The target is a putative monooxygenase from Roseisalinus antarcticus: MEQPVEQRLVAKITAVPGKEAELGQMLTRLVTDTRSEEGCLRYDLYQDPDDAGTWIFVENWASYEIWQKHVNGPGFQAFKKAIVGIAATGPYKFDDFA

The starting binder is a nanobody (VHH): QVQLVESGGGLVQAGGSLRLSCAASGSVSGFIRMGWYRQAPGKQRELVATIYSGGLTDYADSVKGRFTISRDNAKNTVYLQMNSLKPEDTAVYYCRHAGIEDGKFRAYWGQGTQVTVSS

In silico complex, binder last:
């Protein structure tokens, strides 16, 4: 049987000017919720040292299919709706990040 | 810790080309992005070009179409190909590395390499 291929990726998200603190709080909650999902191996949030309004996620998922389940899941979809008007750009992510 | 060594600067006539290199060593496995900044005398340091670990690039408007950033992942080295150089490109060019090191997002500067474009 073929083994699942671990997905490793980086995502970037930038706040609307003046919304940095609000976005940061929402991202922290997203981290907590996402880390409890089955197949989430790593979900870490870092503030960009060069831009206080930008954050980087470093993520590892047990498989591509599990990552798709997360992206299409109700938690992440609710997050995407909630950041309208709060995030200026992103989340942008890199697939097949080796 | 990450160490950065820039090279490739020099004096060139307007319209000419230079290729800058920046080799990163040390704690480089957590690489997220590298880029080039420049600083002319009396001015603030400005972003010139960035490349992310997944290959995404971004450029300052003033250099789009003339400069190309690229990276050799095996050598942990980033390059800036600078074509159609103008006197306004005269500056010290600094390499910037940012990455995850021991659970922290850390960024480092190189020492800089002088680029001088004569008319």
């Amino acid at each position: 049987m073929e083994q699942p291929v671990e997905q490793r990726l980086v995502a970037k998200i930038t706040a609307v000017p003046g919304k940095e603190a609000e976005l940061g709080q929402m991202l922290t909650r997203l981290v907590t919720d996402t880390r409890s999902e089955e197949g989430c191996l790593r979900y870490d949030l870092y503030q960009d040292p060069d831009d206080a309004g930008t954050w980087i996620f470093v993520e590892n998922w047990a498989s591509y299919e599990i990552w798709q389940k997360h992206v299409n899941g109700p938690g992440f979809q609710a997050f995407k709706k909630a950041i309208v008007g709060i995030a200026a750009t992103g989340p942008y992510k890199f697939d097949d990040f080796a | 810790q990450v160490q950065l060594v820039e090279s490739g600067g020099g004096l060139v006539q307007a319209g000419g080309s230079l290729r800058l290199s920046c080799a990163a060593s040390g704690s480089v496995s957590g690489f997220i992005r590298m880029g080039w900044y420049r600083q002319a005398p009396g001015k603030q340091r400005e972003l010139v070009a960035t490349i992310y670990s997944g290959g995404l690039t971004d450029y300052a408007d003033s250099v789009k179409g003339r400069f190309t950033i690229s990276r050799d992942n095996a050598k942990n080295t980033v390059y800036l190909q600078m074509n159609s150089l103008k006197p306004e490109d005269t500056a010290v060019y600094y390499c910037r590395h940012a990455g995850i090191e021991d659970g922290k997002f850390r960024a480092y500067w190189g020492q800089g390499t002088q680029v001088t474009v004569s008319s």

The site is a set of target strands and adjoining loops, with Y46, I56 and the acidic D48–P49–D50 loop in one part and the strand around F94 in another. The binder's CDR3 lays I100 and F105 against the first part, its R33 and R96 pair with the aspartates, and its CDR2 meets F94 through Y52 and L56. Numbering is sequential along each chain, not an antibody scheme. All structures and changes in binding here are predictions, and none has been measured.

Y52I, in CDR2, comes out far behind the starting baseline in the prediction. The tyrosine rests against target K12 and F94, and with isoleucine the binder cannot be placed reliably. A short, branched side chain probably cannot cover the same surface.

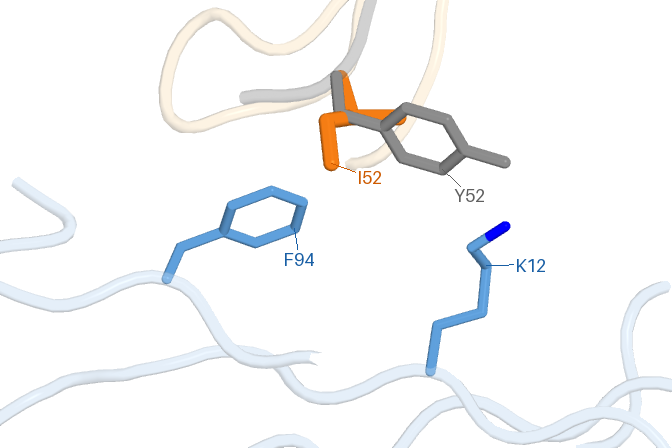
Y52I is laid onto the earlier pose beside target K12 and F94, with the old side chain gray, the new one orange and target residues blue. Only one of the repeated predictions is pictured each time, with dashes for its possible hydrogen bonds; the text counts only contacts that most of the models share.

R96G, in CDR3, leaves predicted affinity about where it was. The salt bridge to target D50 disappears, while binder S53 gains contact with target D95. The bridge seems dispensable, perhaps because binder R33 also serves D50. The baseline keeps its arginine.

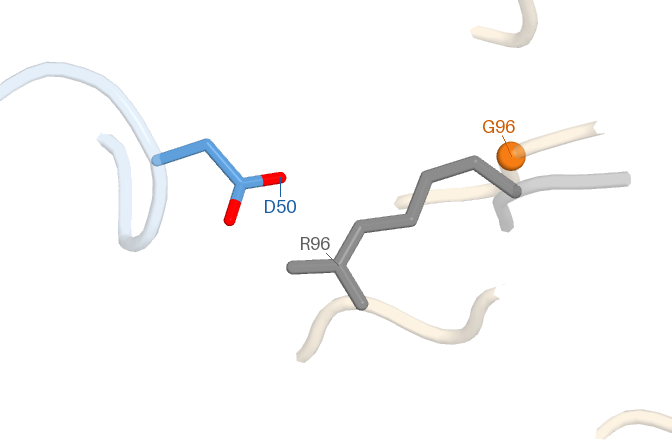
R96G is shown beside target D50.

The double mutant I100F/F105L is far inferior by the score. In the baseline both residues touch target Y46, and F105 also spreads over Q47, D48, P49 and I56. The mutant has no dependable pose. Reshaping this hydrophobic pair may spoil its fit, but neither substitution can be blamed alone.

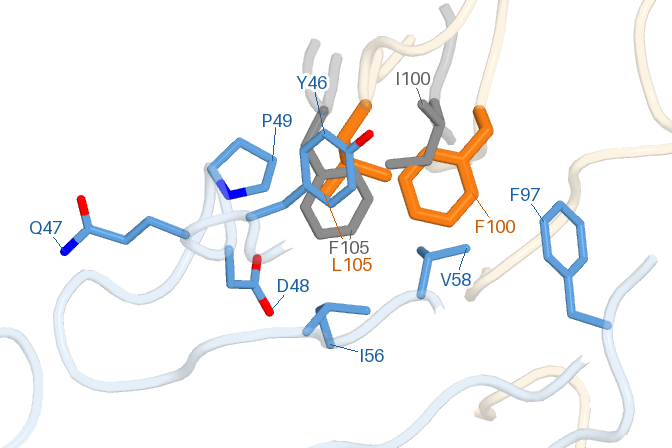
I100F/F105L is shown with target residues including Y46, P49 and I56.

With I100W alone, predicted affinity falls steeply. Isoleucine sits against target Y46, whereas tryptophan leaves the docking uncertain. Both are hydrophobic, so the likely difficulty is the size and shape of the indole.

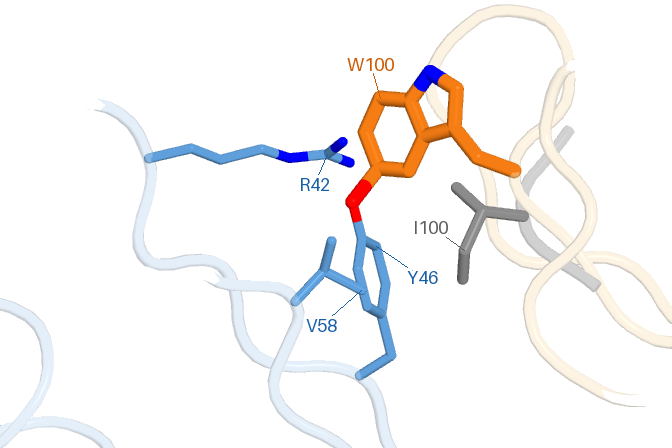
I100W is shown near target R42, Y46 and V58.

Y52F/I100N lands far behind in the prediction. One substitution strips the hydroxyl from the ring beside target K12 and F94, and the other puts a polar amide where isoleucine met target Y46. No convincing complex emerges, and either change could be responsible.

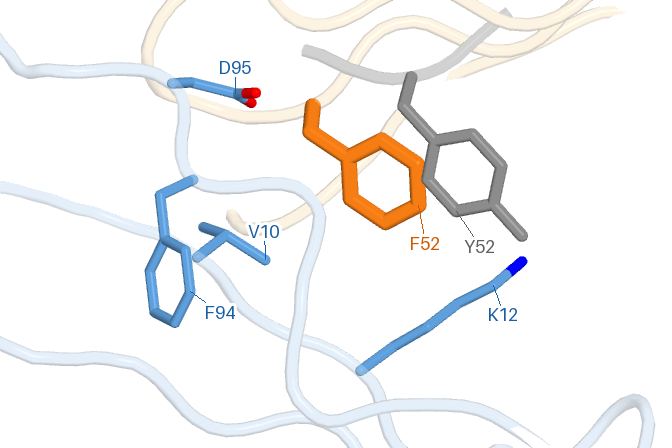
Y52F is shown among target V10, K12, F94 and D95.

R33H, in CDR1, is level with the baseline by the score. Arginine bridges to target D48 and D50, while histidine holds no lasting contact. However, binder R96 picks up D48 and binder W109 hydrogen-bonds to D50, which may compensate, although binder A107 leaves target P49. The substitution is not kept.

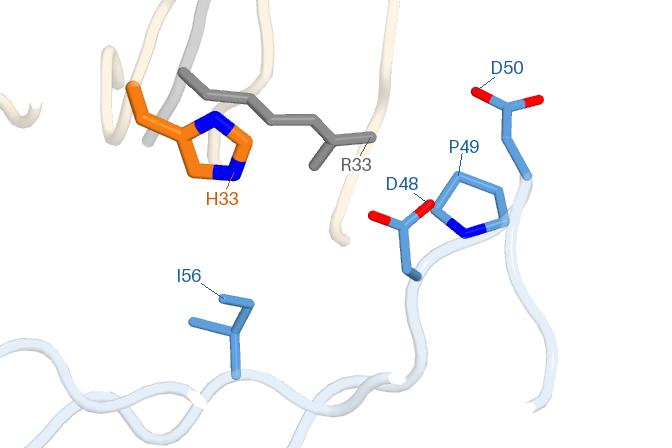
R33H is shown with target D48, P49, D50 and I56.

For R96H, predicted affinity is essentially unchanged. Histidine trades the salt bridge with target D50 for a hydrogen bond and close contact, and binder S53 and L56 reach target D95 and Y92, respectively. As with glycine, a full positive charge looks unnecessary here while R33 is present. The baseline stays.

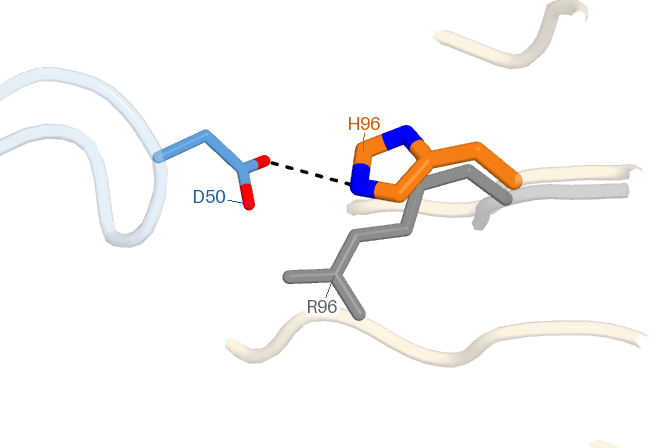
R96H is shown next to target D50.

I32L/Y52K is much inferior by the score. Binder I32 only grazes target V10, I56 and V58, while Y52 leans on K12 and F94. The mutant finds no settled pose. Losing the ring and bringing a lysine near target K12 could both hurt, though the effect of I32L cannot be separated.

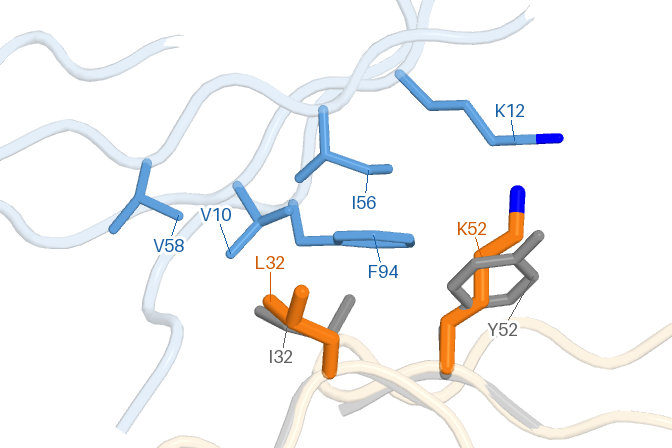
I32L/Y52K is laid onto the earlier pose with target V10, K12, I56, V58 and F94.

G54T, in CDR2, comes out behind in the prediction. Glycine only brushes target F94, whereas threonine contacts L9, V10 and D95, and binder Y52 loses target K12. The added contacts do not pay off, possibly because making room for a side chain shifts how the loop sits.

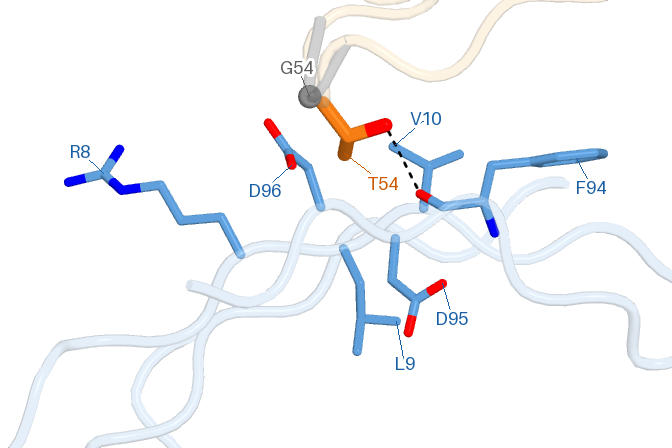
G54T is shown near target L9, V10, F94 and D95, with the old binder laid onto the new pose.

With F105K, predicted affinity falls sharply. The phenyl ring covers target Y46 through P49 as well as I56, and the lysine mutant cannot be docked with confidence. A flexible, charged chain is presumably a poor substitute on this largely nonpolar patch, even with target D48 nearby.

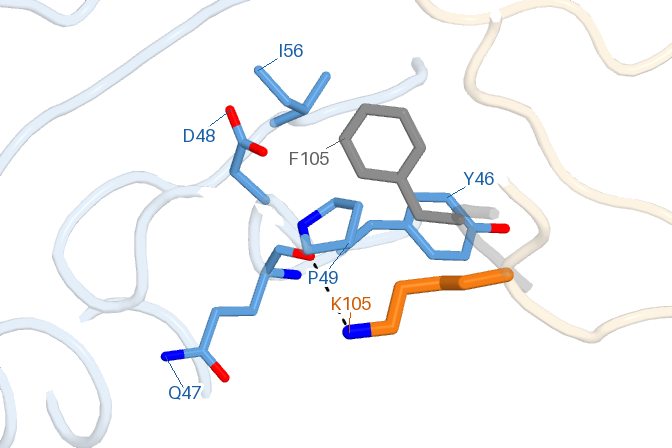
F105K is shown against target Y46, Q47, D48, P49 and I56.

F31L, in CDR1, roughly ties with the baseline in the prediction. Neither side chain makes sustained contact with the target, which fits the indifference. Binder R96 lies more closely against target D50, with no evident benefit, and the starting design remains the baseline.

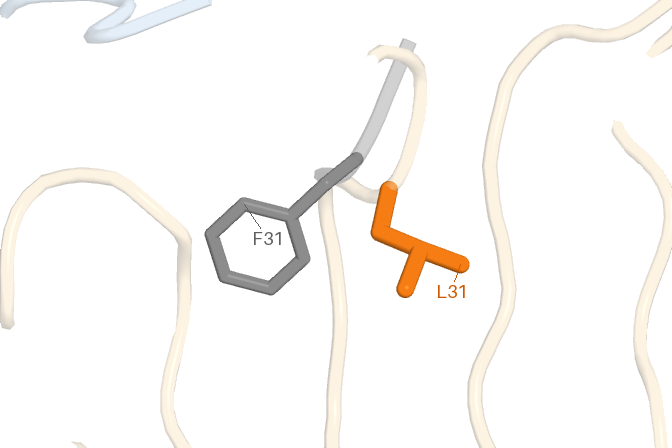
F31L is shown with no target residue close enough to draw.

L56R, in CDR2, comes out ahead in the prediction and becomes the baseline. Leucine simply rests on target F94, while arginine keeps that contact and hydrogen-bonds to the F94 backbone. Binder S53 also gains a backbone hydrogen bond to target D95, and binder G54 pairs main chain to main chain with target D96, although Y52 lets go of target K12. The gain plausibly comes from seating CDR2 more closely along this strand.

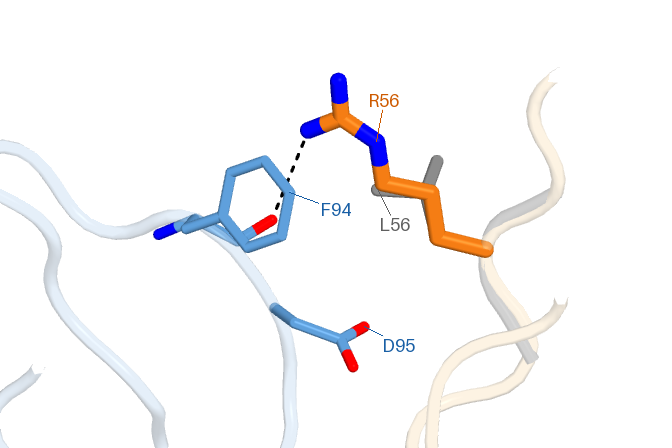
L56R is shown beside target F94 and D95, with the old binder laid onto the new pose.

F105P, made on this baseline, is far inferior by the score. The ring that covered target Y46, D48, P49 and I56 is gone, and no trustworthy pose remains. Proline has little reach and restricts the backbone, so it may both uncover the patch and distort CDR3.

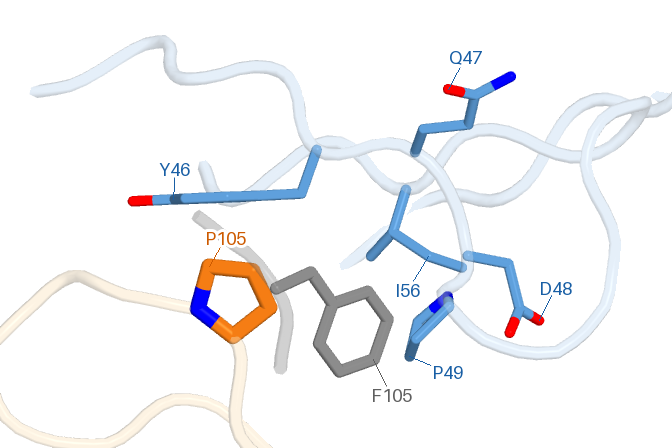
F105P is shown with target Y46, Q47, D48, P49 and I56.

With A98L, in CDR3, predicted affinity falls. Alanine has no persistent contact, while leucine reaches target P49 and binder Y37 gains a hydrogen bond to target D50. Against that, binder F105 loses target D48 and binder I32 loses target I56. The extra bulk appears to displace its neighbours.

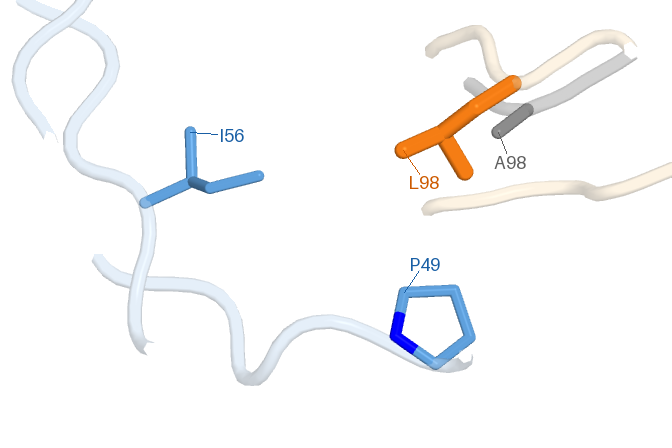
A98L is shown near target P49 and I56.

R33Q finishes behind the baseline in the prediction. Glutamine gives up the salt bridges to target D48 and D50 and merely skims I56. Binder R96 and W109 step in as they did with histidine, but here the S53 and G54 backbone hydrogen bonds are lost, and binder I32 moves from target I56 to V10. R33 may therefore help hold the pose that this baseline's CDR2 bonds require.

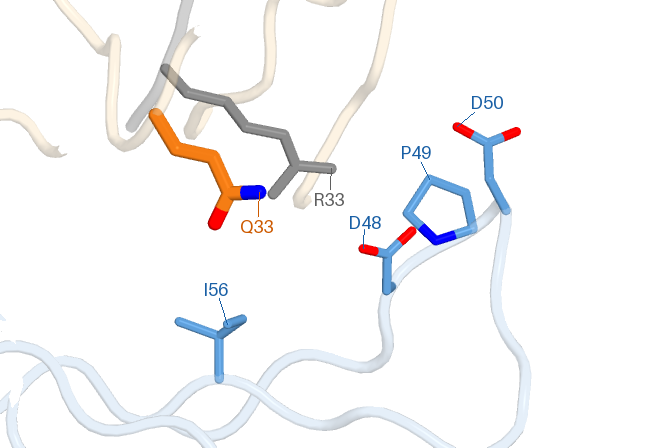
R33Q is shown beside target D48, P49, D50 and I56.

R56N is inferior by the score. Asparagine still hydrogen-bonds to the backbone of target F94 but no longer lies against that residue. Leucine offered only the packing and asparagine offers only the bond, which suggests that arginine is favored for supplying both.

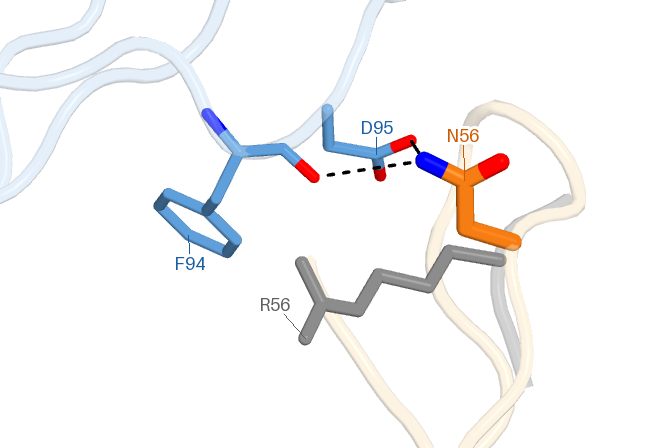
R56N is shown next to target F94 and D95.

With Y52R/G103V, predicted affinity falls a long way. In this baseline Y52 contacts target F94 and D95, and G103 lies just at the edge of target Y46. The mutant's placement is unresolved. Losing the aromatic ring or crowding the CDR3 glycine position could each account for it.

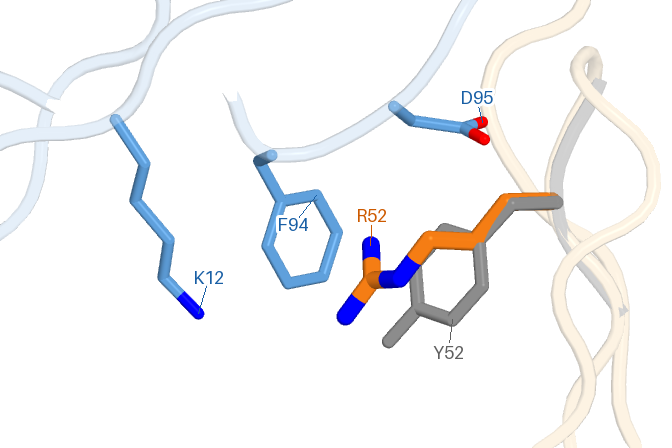
Y52R is laid onto the earlier pose with target K12, F94 and D95.

G30I/F105L is superior by the score, and both substitutions join L56R in the baseline. In CDR1, isoleucine turns a glancing approach to target F97 into real packing, and binder S53 meets F97 too. Leucine at 105 retains target Y46, P49 and I56 while giving up D48, so that position need not be aromatic. The new hydrophobic contact is an appealing explanation, but neither substitution is tested alone. F105L fared very differently alongside I100F, so its context evidently matters.

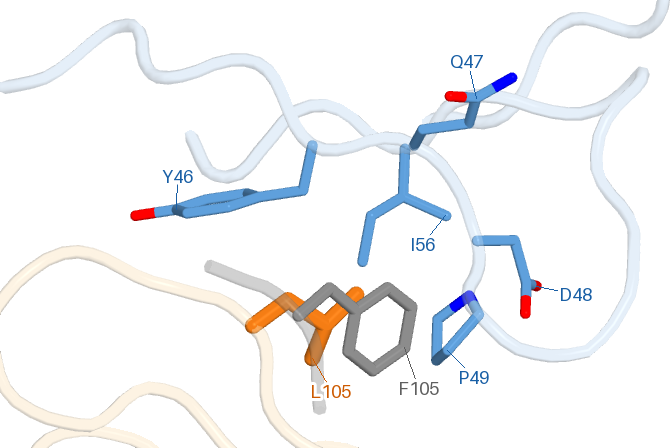
F105L is shown against target Y46, Q47, D48, P49 and I56.

A98L, repeated on the updated baseline, comes out ahead in the prediction and is kept. Leucine again reaches target P49, which alanine does not. This time binder A107 gives up P49, and binder G103 gains a backbone hydrogen bond to target Y46. Only G30I/F105L distinguishes the two backgrounds, and a reasonable inference is that the smaller residue at 105 leaves room for L98.

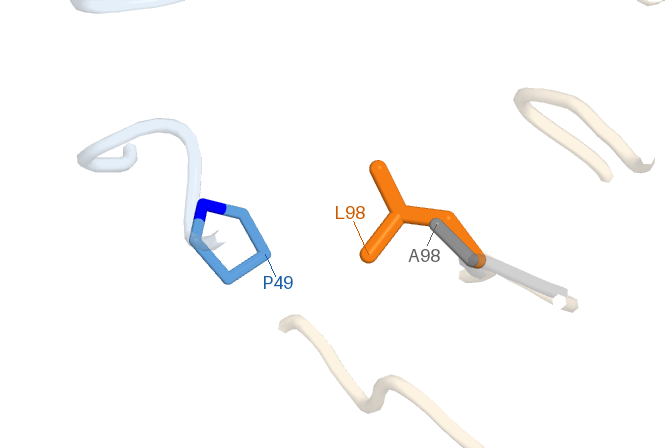
A98L is shown beside target P49.

The best design overall is G30I/L56R/A98L/F105L, far ahead of the start in the prediction and with a confidently modelled interface: QVQLVESGGGLVQAGGSLRLSCAASGSVSIFIRMGWYRQAPGKQRELVATIYSGGRTDYADSVKGRFTISRDNAKNTVYLQMNSLKPEDTAVYYCRHLGIEDGKLRAYWGQGTQVTVSS

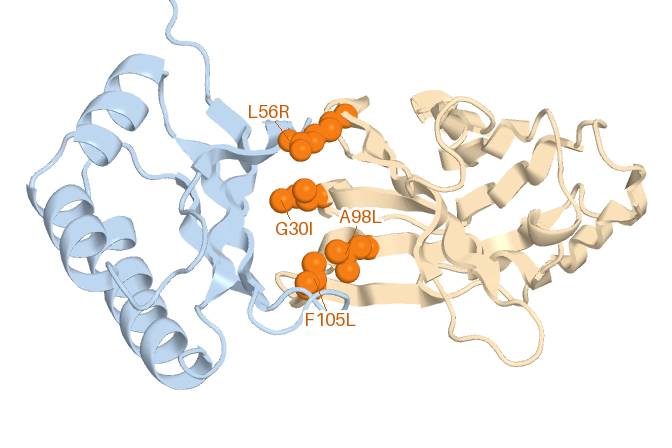
The final complex has the target in pale blue and the binder in pale orange, with side chains that differ from the start as orange spheres.

The predictions favor a binder that covers target Y46, P49 and I56 with medium-sized aliphatic side chains: L98, I100 and L105. These are best chosen together, since leucine at 98 helps only once G30I/F105L is present. Binder I30 adds hydrophobic contact with target F97 and, in the final model, R42. At the acidic loop, arginine at binder 33 pairs with target D48 and D50, while binder 96 is more forgiving.

Along the target's F94–D96 strand, the favored binder residues are tyrosine at 52, the backbone-bonding S53 and G54, and a long arginine at 56, which retains its F94 packing in the final model though not its hydrogen bond. The predictions argue against tryptophan at 100, lysine or proline at 105, threonine at 54, asparagine at 56 and glutamine at 33. They also favor leaving Y52 alone: every mutant that replaces it comes out far behind, although only Y52I isolates that position.